Student: The target is a DUF211 domain-containing protein from Halobacteria: MAPIRRLVLDVLKPHSPSTVEFAREVAASTGVAGVNTTLLETDREVQNLRIIAEGEDIDVDEVERRIGDLGGTVHSIDEVVAGERLVEYRDQPQDWSPS

The starting design is a 91-residue minibinder: SNLSPEEREIAREKIREYRAILAEYDKINKVYMRENEEAKQAVIEALGGDPELAEEVLREQKKAHTKRMKPVFKVQVKIMRAIKELEEALQ

Here is the predicted structure of the unmutated complex.
């Protein structure tokens, strides 16, 4: 079973609890080693956060549950990195040029 | 704050009703997320040979998806706030 190493989520949340509380709660999830949150937009009642969780074997269901318990809703999963091993530098087609 | 036994029971009944409504919104949210995933897959299938165009279209679809989700979530926020006020009154 390939472990989940990274999740990039967009989350709608009420203004309370704070972005800090969301970050701490997600970071407490099993398999999460670190969390970065970015406020993408806000209005009077709702904030849209980008949450990046990284770890060696993230429990995705627990991350989603903790977000839901705080009143947030995951509305988009923008990136998932899974891997049995570390992906090294890749040979990319880097010589095509913007013209 | 101090509520009579009857008032406390009314508040609990309202909380149960509000939580049932939130459960229905959760189902709607899952449908919208599923539709968004299907739309992303359709773009990849149609435009996979032009990854720069596909990325631009996916970015625009993401904006539309967020725009559709926000008003639904704003209703959920109002319901969650009503529940919180009732819970505070019951303490």
């Amino acid at each position: 079973m390939a472990p989940i190493r990274r999740l990039v989520l967009d989350v709608l949340k009420p203004h309370s609890p704070s972005t800090v509380e969301f970050a701490r709660e997600v970071a407490a999830s099993t398999g999460v080693a670190g969390v970065n949150t970015t406020l993408l937009e806000t209005d009077r009642e709702v904030q849209n956060l980008r949450i990046i969780a990284e770890g060696e074997d993230i429990d995705v269901d627990e991350v989603e549950r903790r977000i839901g318990d705080l009143g947030g809703t995951v509305h988009s999963i923008d990136e998932v990195v899974a891997g049995e091993r570390l992906v090294e530098y890749r040979d990319q087609p880097q010589d095509w040029s913007p013209s | 704050s101090n509520l009579s036994p009857e008032e406390r029971e009314i508040a609990r009944e309202k909380i149960r009703e509000y939580r049932a409504i939130l459960a229905e919104y959760d189902k709607i949210n899952k449908v919208y997320m599923r539709e968004n995933e299907e739309a992303k897959q359709a773009v990849i299938e149609a435009l996979g040979g032009d990854p720069e165009l596909a990325e631009e279209v996916l970015r625009e679809q993401k904006k539309a998806h967020t725009k559709r989700m926000k008003p639904v979530f704003k209703v959920q926020v109002k319901i969650m706030r009503a529940i919180k006020e009732l819970e505070e009154a019951l303490q």

How does it sit on the target?

Tutor: Every structure and effect here is a computed prediction about the interface, not a measurement. Two binder helices lie against the target's strands and nearby loops. On helix 1, M33 rests on target V74, H75 and I77, and K40 hydrogen-bonds to the I77 backbone. On helix 2, K62 forms salt bridges with target D10 and D78, while H65, T66 and M69 gather around target H75. Binder K70 and K74 pair with target E41 and D43, respectively. Binder F73 nestles among target L12, K13, P14, V46, G72 and T73, with V77 on target P14 and M80 on target G71.

Student: What does N36→H + E55→Q do?

Tutor: Predicted stability is about the same, so the start remains the working design. Histidine only grazes target S76, as asparagine does, and binder position 55 has no lasting contact either way.

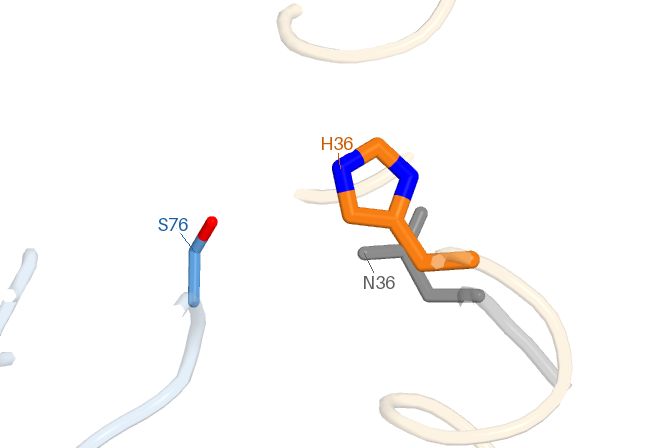
Binder N36→H beside target S76, with the old side chain gray, the new one orange and target residues blue. Only one of the repeated predictions is pictured each time, with dashes for its possible hydrogen bonds; the text goes by what most predictions agree on, which may be fewer bonds.

Student: And H65→R + F73→E?

Tutor: That is predicted to destabilize the complex greatly, and no reliable pose emerges. The mutations replace a histidine bonded to the target's H75 backbone and a ring packed against target L12 and V46. Burying a charge in that greasy site is probably costly, though either mutation could contribute.

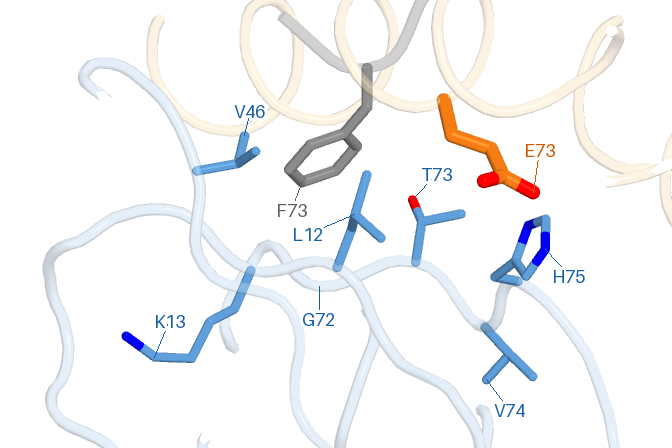
Binder F73→E with target L12, K13, V46 and T73.

Student: What about T66→S + M80→L?

Tutor: This round is predicted to destabilize the complex. Serine keeps touching target H75 and adds a hydrogen bond, and binder K62 and H65 also settle against H75. Leucine, however, scarcely reaches target G71, where methionine rests. These contacts don't clearly explain the loss.

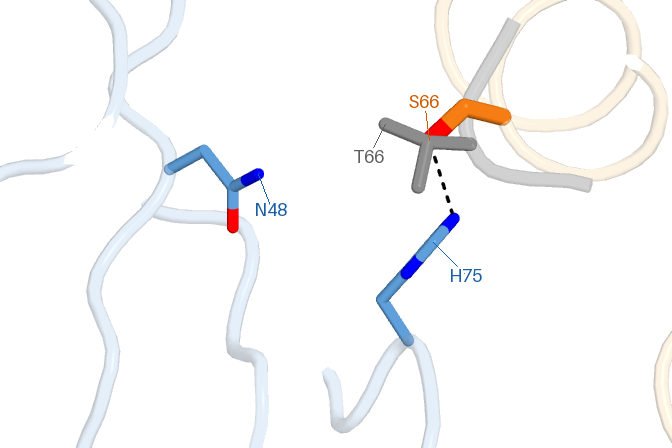
Binder T66→S near target N48 and H75.

Student: How does K62→A + K70→Q fare?

Tutor: Strong destabilization is predicted, with no trustworthy pose. Neither new side chain is charged, so the salt bridges from K62 to target D10 and D78, and from K70 to target E41, cannot form. That is a likely cause, though this round cannot separate the lysines.

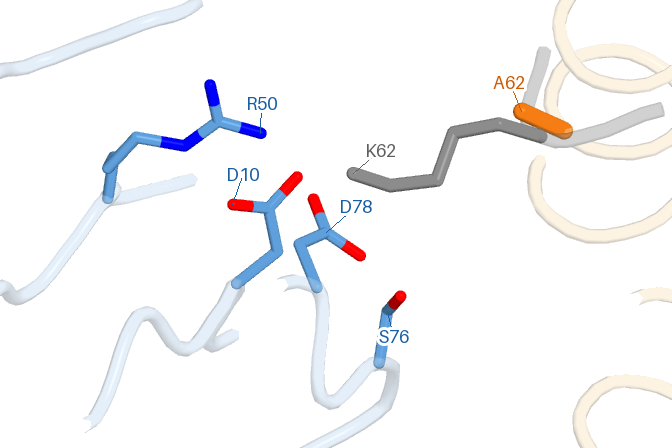
Binder K62→A laid onto the earlier pose, with target D10, R50, S76 and D78.

Student: And K74→F + V77→T?

Tutor: These too are predicted to destabilize the complex severely, leaving the binder's placement uncertain. Phenylalanine cannot keep lysine's salt bridge to target D43, and threonine puts a hydroxyl where valine meets target P14. Added bulk or misplaced polarity might be responsible.

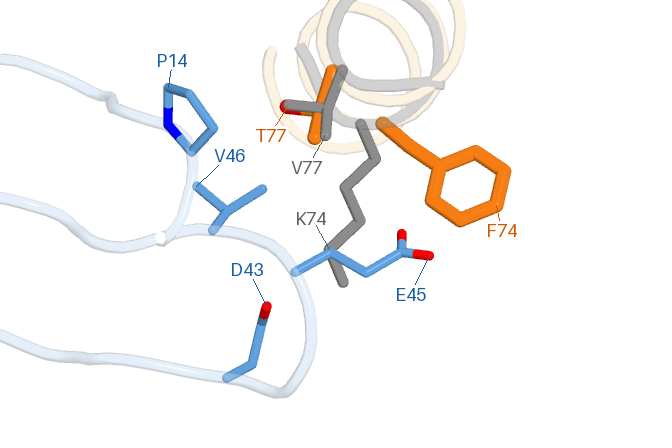
Binder K74→F + V77→T laid onto the earlier pose, with target P14, D43, E45 and V46.

Student: What happens with F73→G + K74→G?

Tutor: The pair is predicted to destabilize the complex. The ring's packing and the bridge to target D43 disappear, and both glycines merely brush target L12. Glycine also tends to loosen helices. New hydrogen bonds, from binder N29 to the target's V74 backbone and from binder Q76 to target T73, may cushion the loss.

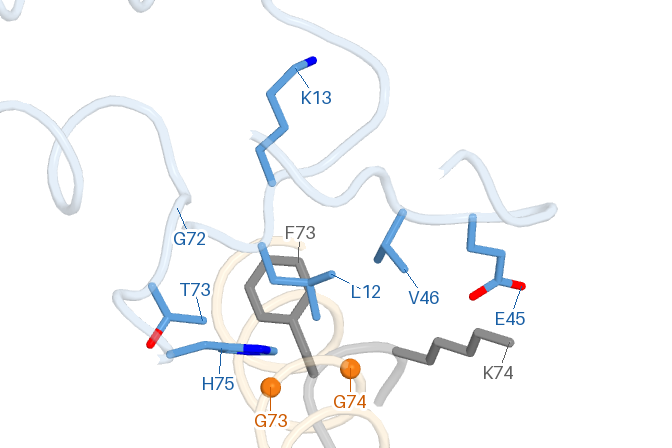
Binder F73→G + K74→G with target L12, E45, V46, T73 and H75.

Student: What about M33→Y + K74→V?

Tutor: The modelled complex is about as stable as before, so the working design stays. Tyrosine keeps methionine's contacts with target H75 and I77 but loses V74. Valine gives up target D43 and V46 to touch E45, and binder T66 gains a hydrogen bond to target H75. The K74 salt bridge seems dispensable here.

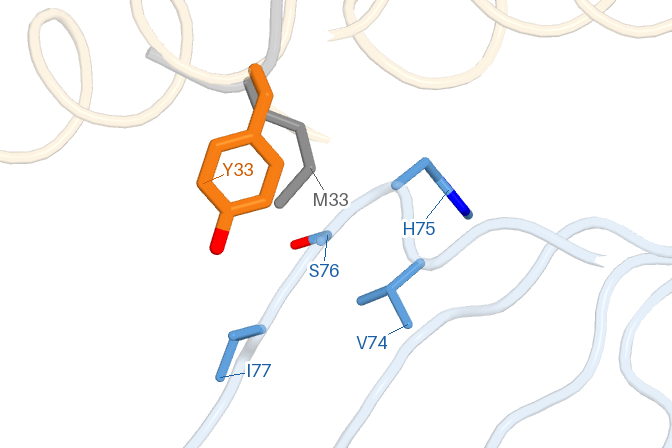
Binder M33→Y beside target V74, H75, S76 and I77.

Student: And K70→Y + F73→L?

Tutor: A large destabilization is predicted. Tyrosine trades the salt bridge with target E41 for a hydrogen bond and leans on target L12 and N48. Leucine touches target L12, T73 and H75, but loses the ring's reach to K13, P14, V46 and G72. Poorer filling of that site may outweigh the gains, which include a bridge from binder K78 to target E45.

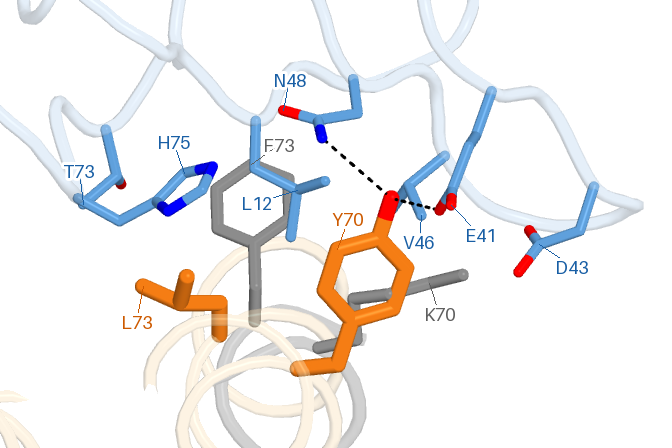
Binder K70→Y + F73→L with target L12, E41, V46, N48, T73 and H75.

Student: What does M33→L + E37→Q do?

Tutor: It is predicted to stabilize the complex, and both mutations enter the working design. Leucine keeps target V74, H75 and I77 and adds S76. Where glutamate hardly meets target I77, glutamine lies against it and hydrogen-bonds to its backbone. Binder N36 and K40 gain bonds to the target's H75 backbone and S76, respectively. Helix 1 seems to fit this strand more closely, though neither mutation earns sole credit.

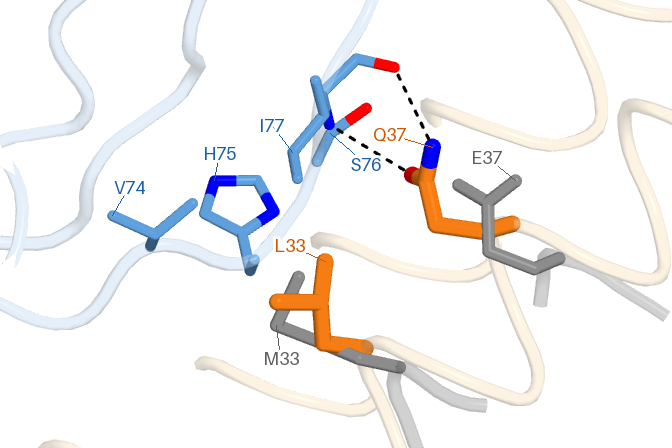
Binder M33→L + E37→Q along target V74, H75, S76 and I77.

Student: How about N36→H + F73→Y on that design?

Tutor: Further stabilization is predicted, so both are carried forward. Histidine exchanges the bond to the target's H75 backbone for packing and a hydrogen bond with S76, while binder K40 loses its own S76 bond. Tyrosine retains most of phenylalanine's packing and bonds to the backbone of target L12 and G71, plausibly anchoring the ring. N36→H makes little difference in the first round, which points toward tyrosine, but its neighbors have since changed.

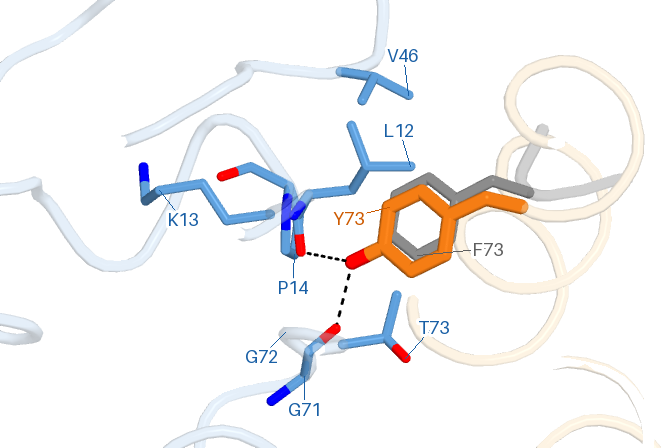
Binder F73→Y, with the old binder laid onto the new pose, among target L12, K13, V46, G71 and T73.

Student: And Y73→N + R81→E?

Tutor: That is predicted to destabilize the complex sharply. Asparagine bonds to target H75 but loses tyrosine's backbone bonds and its contact with target K13 and V46. Glutamate reaches target P14, whereas arginine has no regular partner. The binder shifts, and its H36 leaves target S76, which fits the idea of the ring as an anchor.

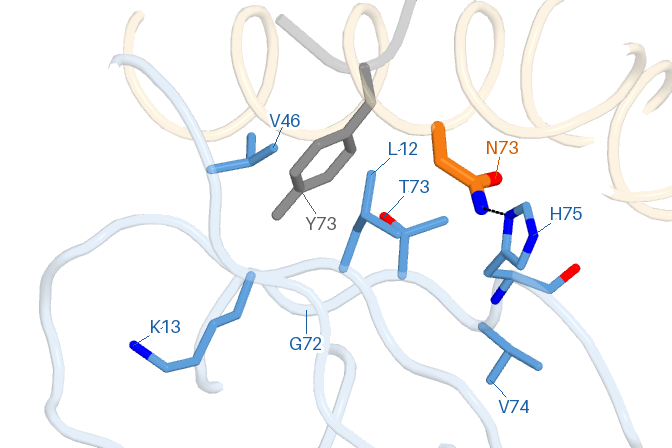
Binder Y73→N with target L12, K13, V46, T73 and H75.

Student: What about E55→H + M80→L?

Tutor: Predicted stability is essentially unchanged, and neither is kept. Binder position 55 stays out of contact, and leucine rests on target G71 as methionine does. This hints that T66→S accounts for the earlier loss alongside M80→L, although the background differs.

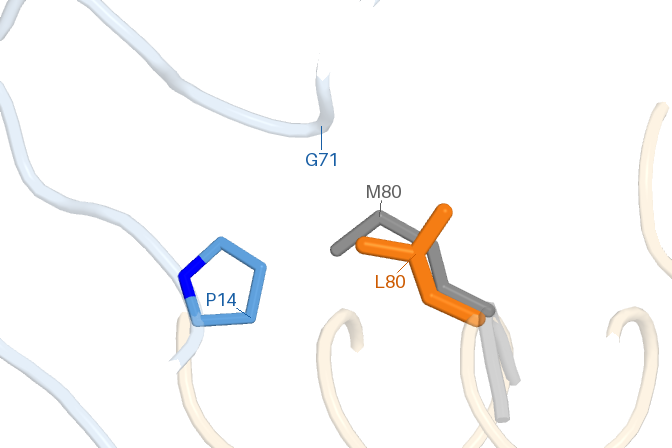
Binder M80→L near target P14 and G71.

Student: How does K62→V + T66→I fare?

Tutor: It is predicted to destabilize the complex heavily, with no dependable pose. Valine cannot bridge to target D10 and D78, and isoleucine lacks the hydroxyl that bonds to target H75. Both rounds that remove K62 end this way, suggesting that its charge matters, though it never changes alone.

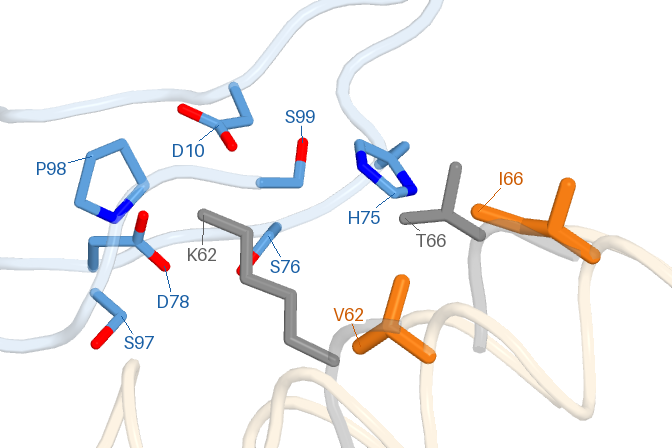
Binder K62→V + T66→I laid onto the earlier pose, with target D10, H75, S76 and D78.

Student: And L58→V + M80→E?

Tutor: The prediction is a destabilized complex. Binder position 58 makes no consistent contact before or after. Glutamate loses methionine's hold on target G71, and binder K74 loses a bridge to target E45. Since leucine is tolerated at position 80, a nonpolar side chain probably suits it better.

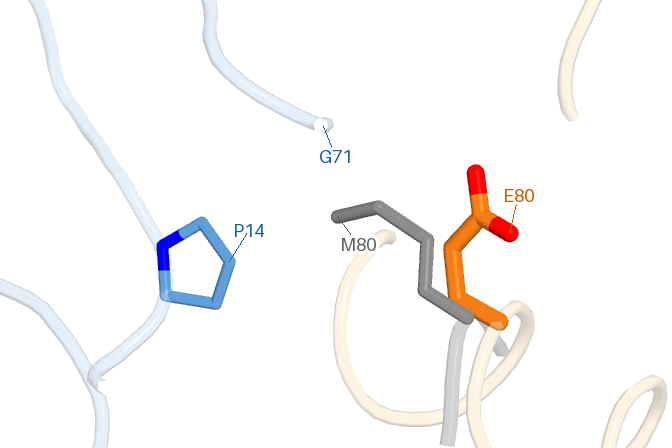
Binder M80→E near target P14 and G71.

Student: What happens with M69→F + K70→M?

Tutor: Together they are predicted to stabilize the complex, and both join the working design. Phenylalanine keeps target L12 and H75 and adds T73. Methionine surrenders lysine's bridges to target E41 and D43, but keeps V46 and gains L12. Fuller nonpolar packing around L12 apparently repays the lost charge pairs.

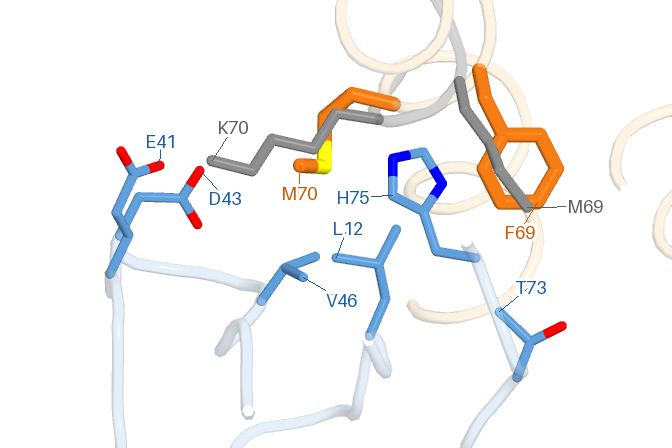
Binder M69→F + K70→M with target L12, E41, D43, V46, T73 and H75.

Student: And H36→S + V77→K?

Tutor: Those are predicted to destabilize the complex greatly. Serine loses histidine's contact with target S76, and lysine loses valine's with target P14. The binder moves, breaking Q37's bond to target I77 and K40's bridge to target D78. Serine may be too short, or lysine ill suited to a nonpolar spot.

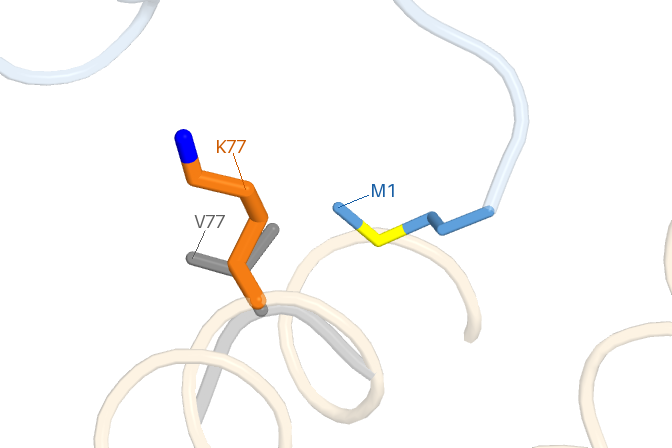
Binder V77→K, with the old binder laid onto the new pose and target M1 drawn.

Student: Which design is best overall?

Tutor: The one carrying M33→L + N36→H + E37→Q + M69→F + K70→M + F73→Y, predicted to form a far more stable complex than the start. Its sequence is: SNLSPEEREIAREKIREYRAILAEYDKINKVYLREHQEAKQAVIEALGGDPELAEEVLREQKKAHTKRFMPVYKVQVKIMRAIKELEEALQ

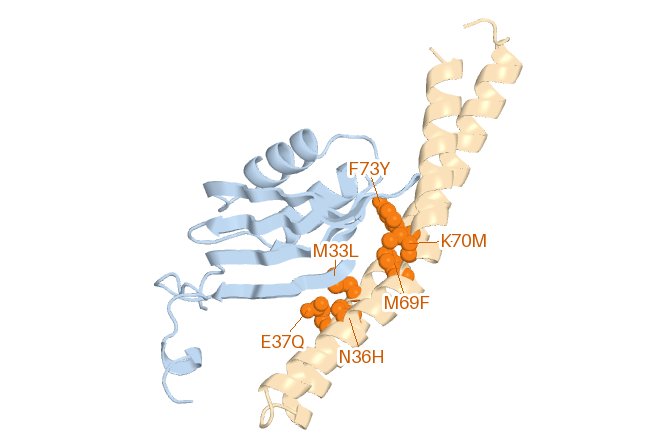
The final complex, target pale blue and binder pale orange, with side chains that differ from the start as orange spheres.

Student: So what does this target want from a binder?

Tutor: The predictions favor an aromatic ring at binder position 73, especially tyrosine, which also bonds to the target's backbone, with nonpolar F69 and M70 around target L12. They favor a positive K62 facing target D10 and D78, and H65 and T66 hydrogen-bonding to target H75. Along the target strand from V74 to D78, they favor leucine at binder position 33 and polar partners at 36, 37 and 40. Positions 77 and 80 appear best kept nonpolar, while the salt bridges from 70 and 74 look negotiable. Because the mutations come in pairs, each preference is an inference, but the predictions argue against removing the ring at 73, neutralizing 62, or placing a charge at 77 or 80.